# Designing a minibinder against an Ascaridoidea PH domain-containing protein

The target is a PH domain-containing protein from Ascaridoidea, possibly a single domain of it.

Target sequence: MCSRTKQLNVAKQRVVAMQSVVLKDCILIWVGDHRRVDSLGFAFASRSAILLDDAATMRATFPVDSITSTISKLFPQKQVFFSTDLSTEDNELWSDVVKGIAEDVASNKDFYGIAS

Starting binder: MSLLDFIIEFLKEFAEIEKEEKEDYIIYEVTIKPKGEKPKRVYRIIEYADGKEIKVLKKVSDKYEPTAYLAKKKN

In silico complex, binder last:
């Protein structure tokens, strides 16, 4: 089990933390700025699910399963978990997060268990 | 080591977790503390078949409702 941490630059001059934890057949990626788990998604082999969600209030549910599914395309043979404490409807934020994750994967293929 | 063990170790830093072992399954009760306007959230993550099956239930109005099911298949 190996982990990495870095900072991501996202929309509106924000900086958020990213933590990746890798095992042989699975990966967990957390992105946030308050050290919390507000949602947790899972994706594998074209399936996704919300394991923990932030829908305890009248507010719109954050679609963490969709984002996890997008991230899972970087790891087609791994079980992927994505967790976050970011709660926003800002599409630019999530586009920047996915891009930052993809860039970290491309720059650290050995850590993520991806053949070059 | 099961997939759920990996997830529970991650969650320990963010939530209160109580483990209860039964004859044929393990129940993890995960409590996420309230924050600002966000209320307390309680989940049960249930591990069956020696870690091959995981069921997640969310506590809604004093009842547990299923939200997710994960099965580890070997092809």
């Amino acid at each position: 089990m190996c982990s990495r941490t870095k900072q991501l630059n996202v929309a509106k001059q924000r900086v958020v933390a990213m933590q990746s934890v890798v095992l042989k057949d699975c990966i967990l990626i957390w992105v946030g700025d308050h050290r919390r788990v507000d949602s947790l998604g899972f994706a594998f082999a074209s399936r996704s699910a919300i394991l923990l969600d932030d829908a305890a209030t009248m507010r719109a549910t954050f679609p963490v399963d969709s984002i996890t599914s997008t991230i899972s395309k970087l790891f087609p043979q791994k079980q992927v978990f994505f967790s976050t404490d970011l709660s926003t409807e800002d599409n630019e934020l999530w586009s920047d997060v996915v891009k930052g994750i993809a860039e970290d994967v491309a720059s650290n293929k050995d850590f993520y268990g991806i053949a070059s | 080591m099961s997939l759920l063990d990996f997830i529970i170790e991650f969650l320990k830093e963010f939530a209160e977790i109580e483990k209860e072992e039964k004859e044929d399954y393990i129940i993890y009760e995960v409590t996420i503390k309230p924050k600002g306007e966000k209320p307390k959230r309680v989940y049960r993550i249930i591990e069956y078949a020696d870690g091959k099956e995981i069921k997640v239930l969310k506590k809604v109005s004093d009842k547990y409702e299923p939200t997710a099911y994960l099965a580890k298949k070997k092809n």

Every structure and every verdict on binding here is a prediction from a modeled interface, not a measurement.

## The binder's strands and nearby loop

Q: Step 1 makes E37D/K58L, in a loop and strand 4 of the binder. How does it compare with the starting design, our first reference?

A: It ranks lower. Binder Lys58 forms a salt bridge with target Asp53, which leucine cannot do, while binder Glu37 has no steady contact. Losing that charge pair is a plausible cause, but the variant cannot be placed confidently and neither substitution is tested alone.

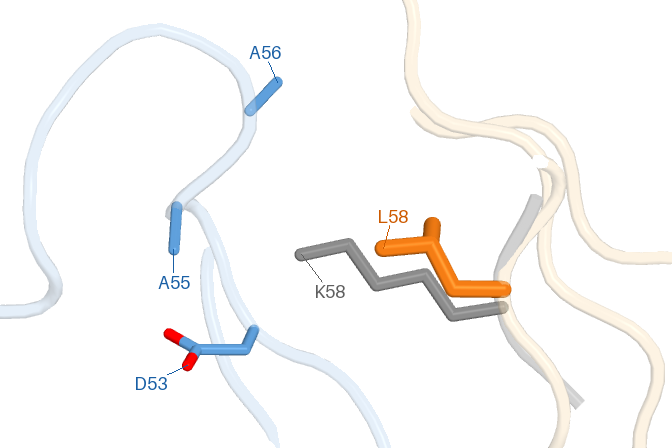
K58L beside target Asp53, Ala55 and Ala56, with the old side chain gray, the new one orange and target residues blue. The close-ups each come from a single predicted structure, whose polar contacts are dashed; the text follows the consensus of the predictions, so the two can differ.

Q: What does L70A, in strand 5, do in step 2?

A: The variant is expected to be a weaker binder. Binder Leu70 rests against target Phe42 and Leu51. Alanine is probably too short to cover this hydrophobic patch, although its own placement is uncertain.

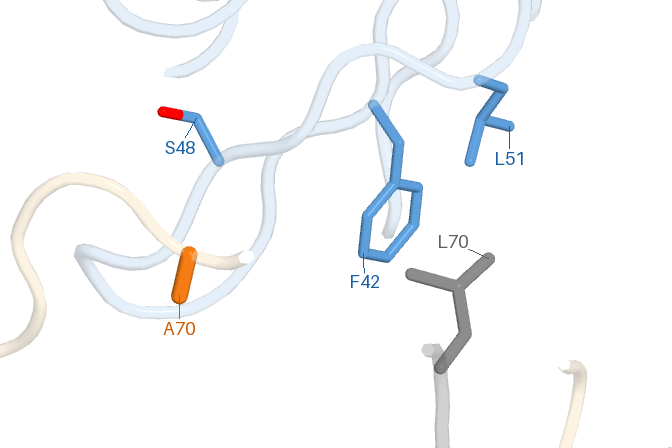
L70A, laid onto the earlier design's pose, near target Phe42, Ser48 and Leu51.

Q: Step 3 changes strands 3 and 5 with I45F/T67H. How does it fare?

A: It ranks higher and becomes the reference. Binder Ile45 has no lasting contact, whereas the larger Phe45 reaches target Leu52. Binder Thr67 only grazes target Ile50 and Leu51, while His67 hydrogen-bonds to the Ile50 backbone and lies against target Asp53. Either substitution, or both, could supply the gain.

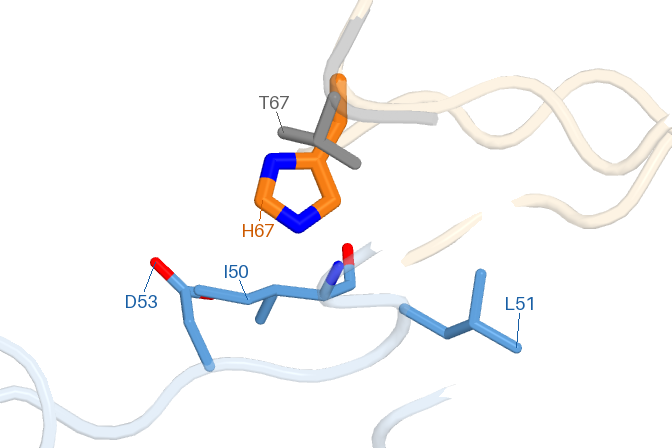
T67H with target Ile50, Leu51 and Asp53.

Q: Where does R41K/F45L, both in strand 3, rank in step 4?

A: Lower than the reference. Binder Arg41 hydrogen-bonds to the backbones of target Asp38 and Asp53; lysine keeps only the latter bond, though it adds a salt bridge to target Asp54. Binder Leu45 loses the contact with target Leu52. Both losses may matter.

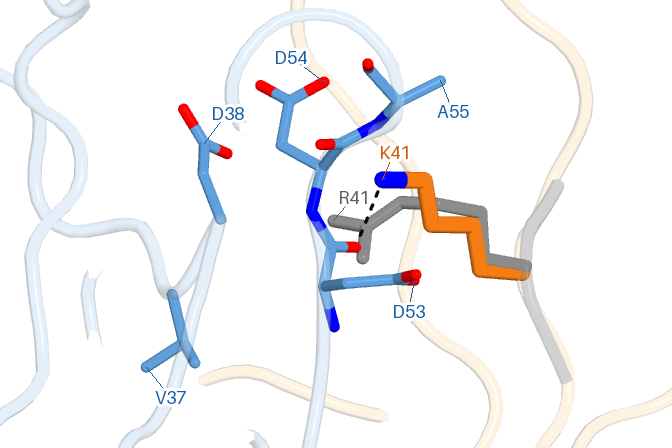
R41K with target Asp38, Asp53 and Asp54.

## The helix and the strands beside it

Q: Step 5 enlarges a ring on the helix with F14W. What follows?

A: A weaker binder is expected. Binder Phe14 lies against target Arg35, Arg36 and Val37. Tryptophan loses the Arg35 contact, and the salt bridge from binder Glu13 to that arginine also goes, suggesting that the larger ring fits this target loop less well.

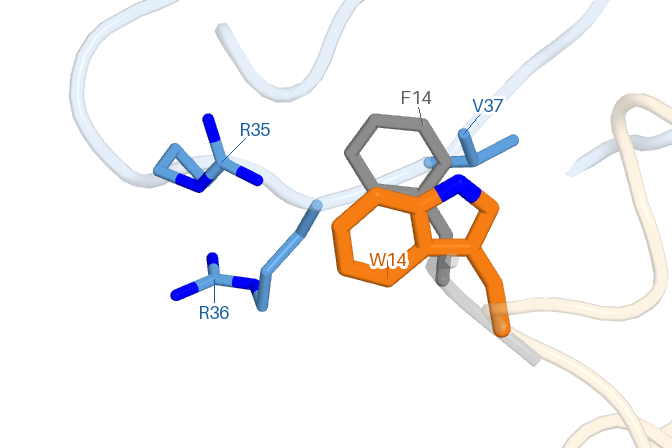
F14W with target Arg35, Arg36 and Val37.

Q: Step 6 swaps one positive side chain for another with K58R. Does it matter?

A: Yes, the design ranks lower. Arginine keeps the salt bridge to target Asp53 but lacks lysine's packing against it. Fit seems to count here as well as charge.

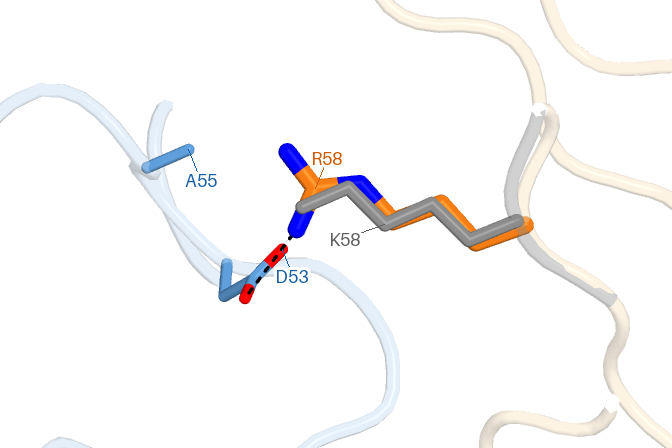
K58R with target Asp53 and Ala55.

Q: What comes of moving a methyl branch on the helix, with I7L in step 7?

A: The design ranks far higher and is the new reference. Binder Leu7 keeps isoleucine's contact with target Phe81 and also reaches target Leu40. Nearby, binder Leu3 gains target Cys26 and Phe42, although some packing by binder Phe10 and Leu11 is lost. Leucine branches farther from the backbone and generally suits helices, so it may seat this one better on the hydrophobic strands.

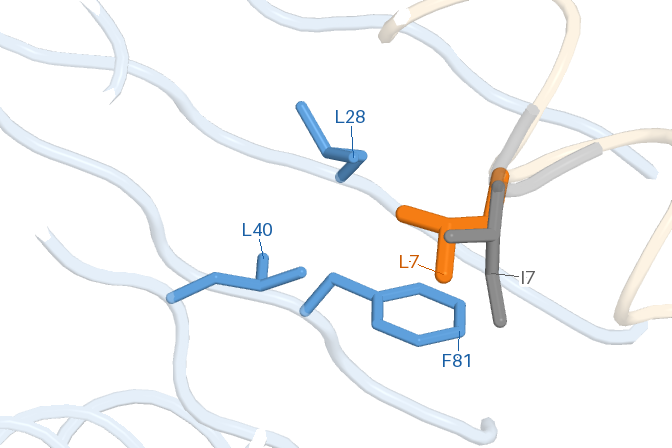
I7L with target Leu28, Leu40 and Phe81.

Q: Step 8 tries F6A at the neighboring helix position. What is the result?

A: It is expected to be a far weaker binder. Binder Phe6 nestles among target Met1, Val21, Leu23, Cys26, Ile27, Leu28 and Phe81. Alanine merely brushes Leu23, presumably leaving this hydrophobic pocket unfilled.

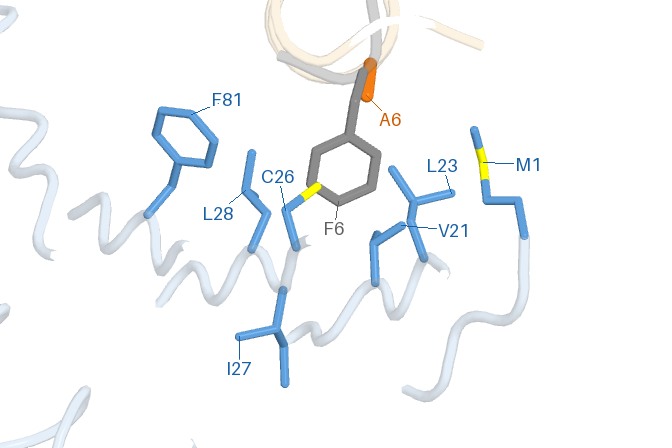
F6A with target Val21, Leu23, Cys26, Leu28 and Phe81.

Q: How does L7I/R41K compare in step 9?

A: It ranks far lower. Binder Ile7 no longer reaches target Leu40, and binder Leu3 loses target Phe42. Binder Lys41 here keeps arginine's hydrogen bonds to the target backbone. Together with step 7, this points to position 7 as the likely main cause, without clearing the lysine.

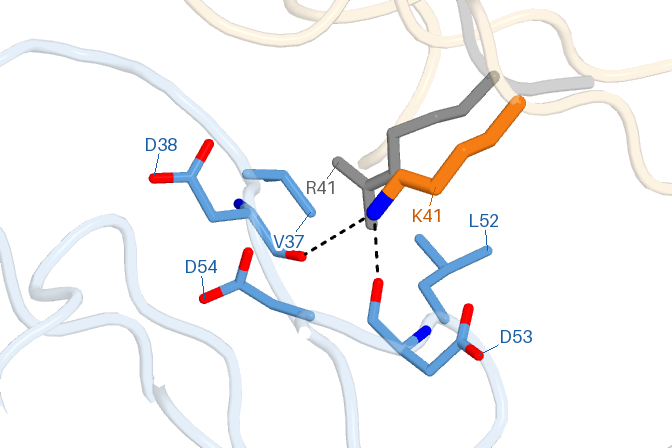
R41K with target Val37, Asp38, Leu52, Asp53 and Asp54.

Q: Step 10 moves a methyl branch in strand 5 with L70I. What happens?

A: A stronger binder is expected, and Ile70 joins the reference. It keeps leucine's contacts with target Phe42 and Leu51 but drops target Phe81, so the contacts do not explain the gain. Isoleucine's preference for strands, at the same size as leucine, may help.

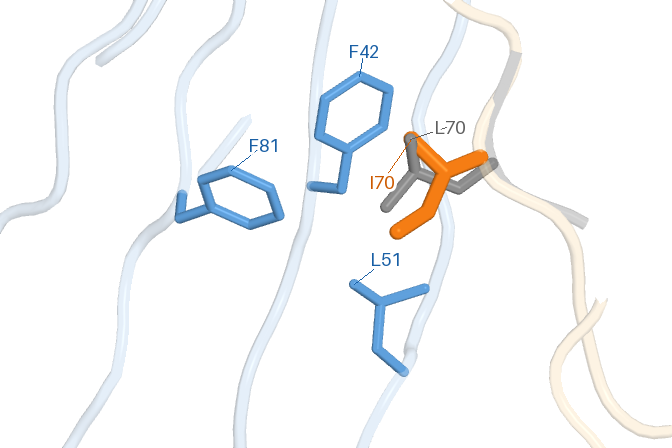
L70I with target Phe42, Leu51 and Phe81.

## The binder's two ends

Q: Step 11 repeats F6A, now alongside Ile70. How does it rank?

A: Far lower again. Alanine makes only glancing contact with target Leu23 and Leu28 in the pocket that phenylalanine fills. A new backbone hydrogen bond from binder Ala71 to target Gln79 evidently cannot compensate.

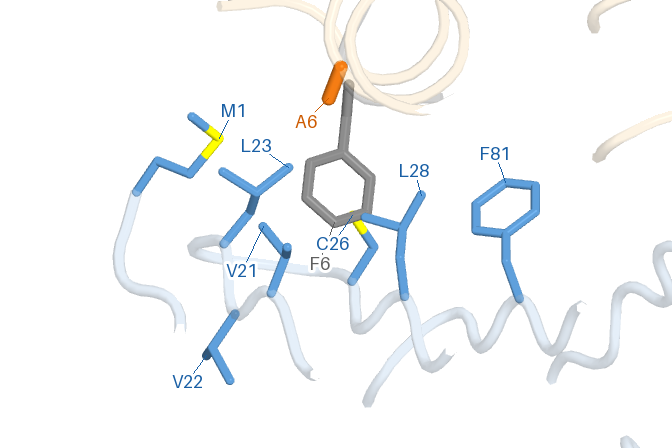
F6A with target Met1, Val21, Leu23, Leu28 and Phe81.

Q: What about F6A/K73R in step 12, which also changes the C-terminal loop?

A: This is expected to be a much weaker binder. Binder Ala6 again leaves the pocket largely empty. Binder Arg73 retains lysine's links to target Asp25, Phe44 and Gln77 but loses Gln79. F6A alone causes a large drop, so the arginine's effect is unclear.

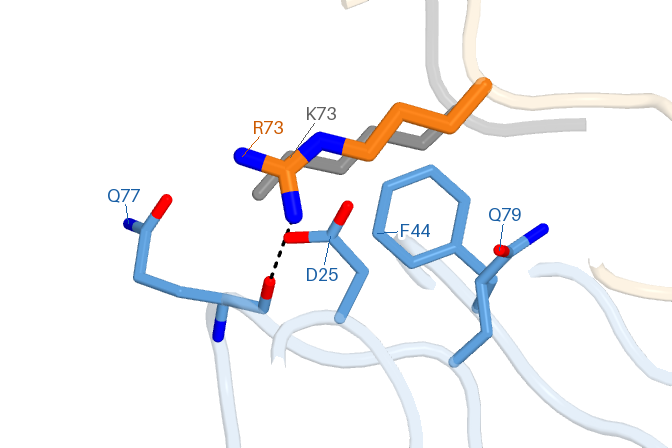
K73R with target Asp25, Phe44, Gln77 and Gln79.

Q: Step 13 puts a ring in that loop with K73Y. Where does it land?

A: It ranks lower. Binder Lys73 forms a salt bridge with target Asp25, hydrogen-bonds with target Gln77 and Gln79, and leans on target Phe44. Tyrosine keeps only the Phe44 contact, so the site appears to favor a flexible chain with a positive tip.

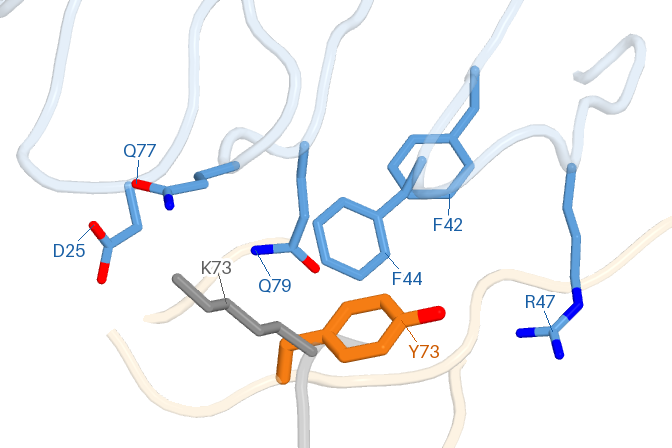
K73Y with target Asp25, Phe44, Gln77 and Gln79.

Q: Step 14 makes L3G/I70V, in the helix and strand 5. What is the effect?

A: The design ranks far lower. Binder Leu3 contacts target Cys26, Gln79 and Phe81, a surface glycine hardly reaches. Binder Val70 keeps target Phe42 but loses Leu51. Both substitutions remove hydrophobic bulk, and glycine may also loosen the helix; their shares cannot be separated.

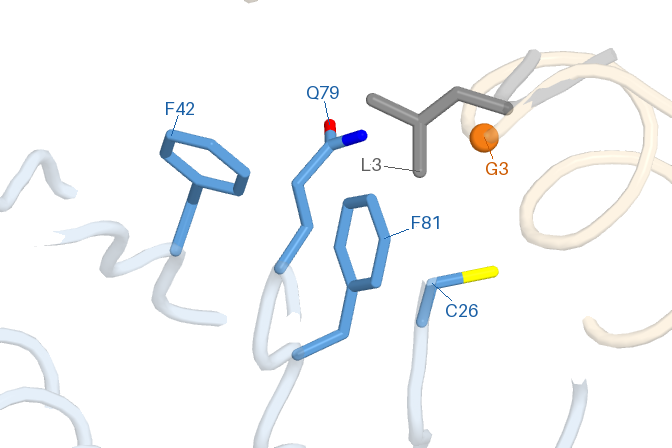
L3G with target Cys26, Phe42, Gln79 and Phe81.

## The sheet, helix face and rim

Q: What does removing a hydroxyl from strand 5, with Y64F, do in step 15?

A: The ranking is essentially unchanged, and the reference keeps Tyr64. Neither ring makes sustained contact with the target, which probably explains the indifference.

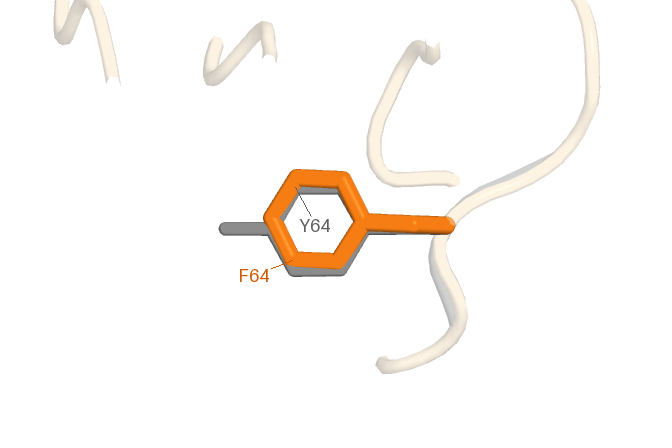
Y64F, with no target residue close enough to draw.

Q: Step 16 places an aromatic ring in strand 3 with R41F. How does it do?

A: A far weaker binder is expected. Phenylalanine's ring cannot donate arginine's hydrogen bonds to the backbones of target Asp38 and Asp53, and it only skims target Asp54. The salt bridge from binder Lys35 to target Asp38 also disappears. These acidic loops seem to need a polar, preferably positive, partner.

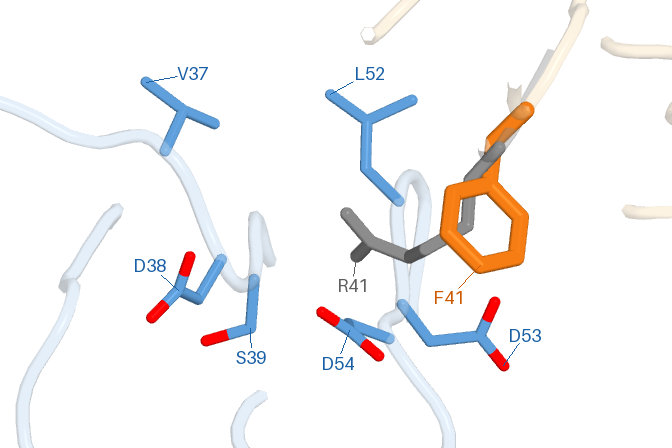
R41F with target Asp38, Asp53 and Asp54.

Q: Step 17 alters both ends of the helix with L3A/F14Y. What is the verdict?

A: It ranks lower. Binder Ala3 keeps target Phe81 but loses Cys26 and Gln79, and binder Lys73 also lets go of Gln79. Binder Tyr14 meets the same target residues as phenylalanine. The contacts suggest the cost lies at position 3, though neither substitution is isolated.

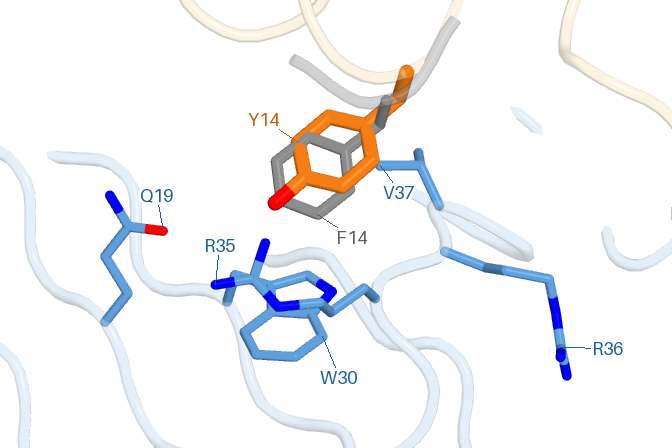
F14Y with target Trp30, Arg35, Arg36 and Val37.

Q: How does F6N/Y43K, in the helix and strand 3, fare in step 18?

A: It is expected to be a far weaker binder. In the reference, Phe6 fills the hydrophobic pocket, while binder Tyr43 lies on target Leu52 and hydrogen-bonds to target Asp53. Polar asparagine should suit the pocket poorly, and lysine lacks tyrosine's ring and hydroxyl. The variant has no reliable bound model, so its contacts are unknown.

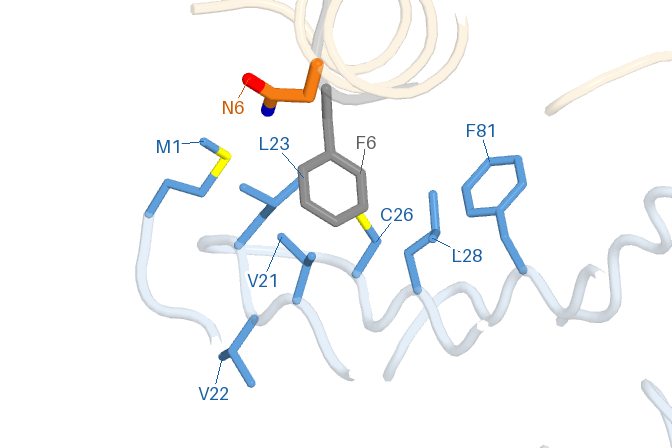
F6N with target Val21, Leu23, Cys26, Leu28 and Phe81.

Q: Step 19 makes E18R/P34G, in strand 1 and a loop. What results?

A: The design ranks higher and becomes the reference. Binder position 18 has no steady contact before or after, and Gly34 just brushes target Arg36, where proline has no lasting contact. The loop's other contacts shift: binder Lys33 gains a backbone hydrogen bond to target Arg36, and binder Lys38 forms salt bridges with target Asp38 and Asp54. Binder Lys35 gives up its bridge to Asp38 but also sheds a like-charge encounter with Arg36. Glycine's flexibility may permit this, though a contribution from E18R cannot be excluded.

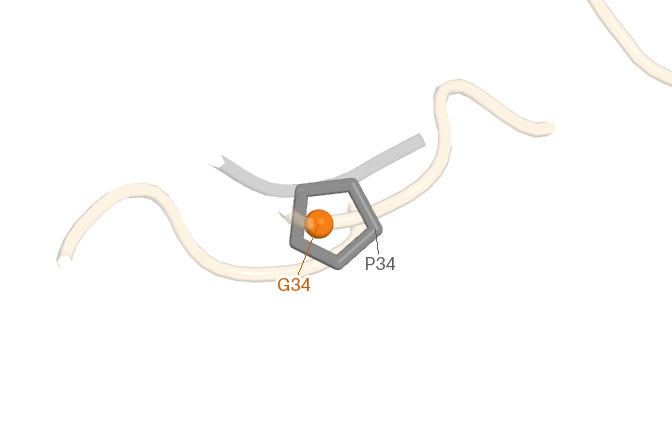
P34G, with no target residue close enough to draw.

## The whole interface

The best design is that of step 19. It carries I7L/E18R/P34G/I45F/T67H/L70I and is expected to be a far stronger binder than the starting design, with a confidently modeled interface.

Final binder: MSLLDFLIEFLKEFAEIRKEEKEDYIIYEVTIKGKGEKPKRVYRFIEYADGKEIKVLKKVSDKYEPHAYIAKKKN

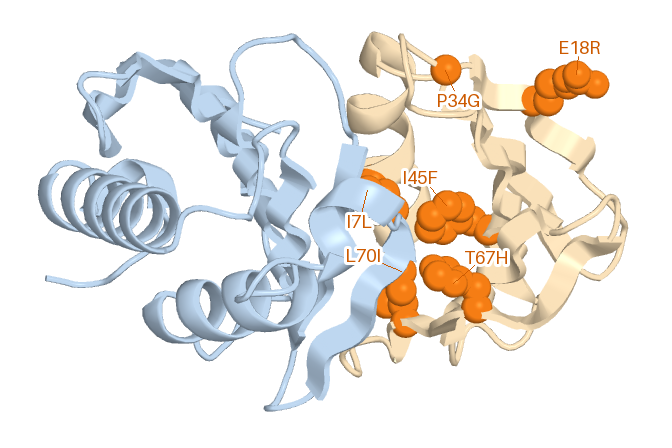
The final complex, with the target pale blue, the binder pale orange and side chains that differ from the start as orange spheres.

The predictions favor a hydrophobic helix face against the target's strands. On the binder, that means a large nonpolar ring, Phe6, in the pocket around target Leu23 and Leu28, with Leu3 and Leu7 beside target Phe81. Binder Phe10, never varied, and Phe14 extend this face to target Trp30 and Val37. From the sheet, binder Ile70 is favored over target Phe42 and Leu51, and binder Phe45 and His67 are favored as a pair along target Ile50 to Asp53.

Around this core, the predictions favor positive side chains and hydrogen-bond donors facing the target's aspartates: binder Arg41 at target Asp38 and Asp53, binder Tyr43 and Lys58 at target Asp53, and binder Lys73 at target Asp25. Binder Gly34 and Arg18 are supported only together.

They disfavor small side chains at binder positions 6 and 70, and probably 3, as well as aromatic rings at 41 and 73. Even the conservative alternatives Ile7, Trp14 and Arg58 rank lower, so side-chain shape appears to matter as well as chemical class.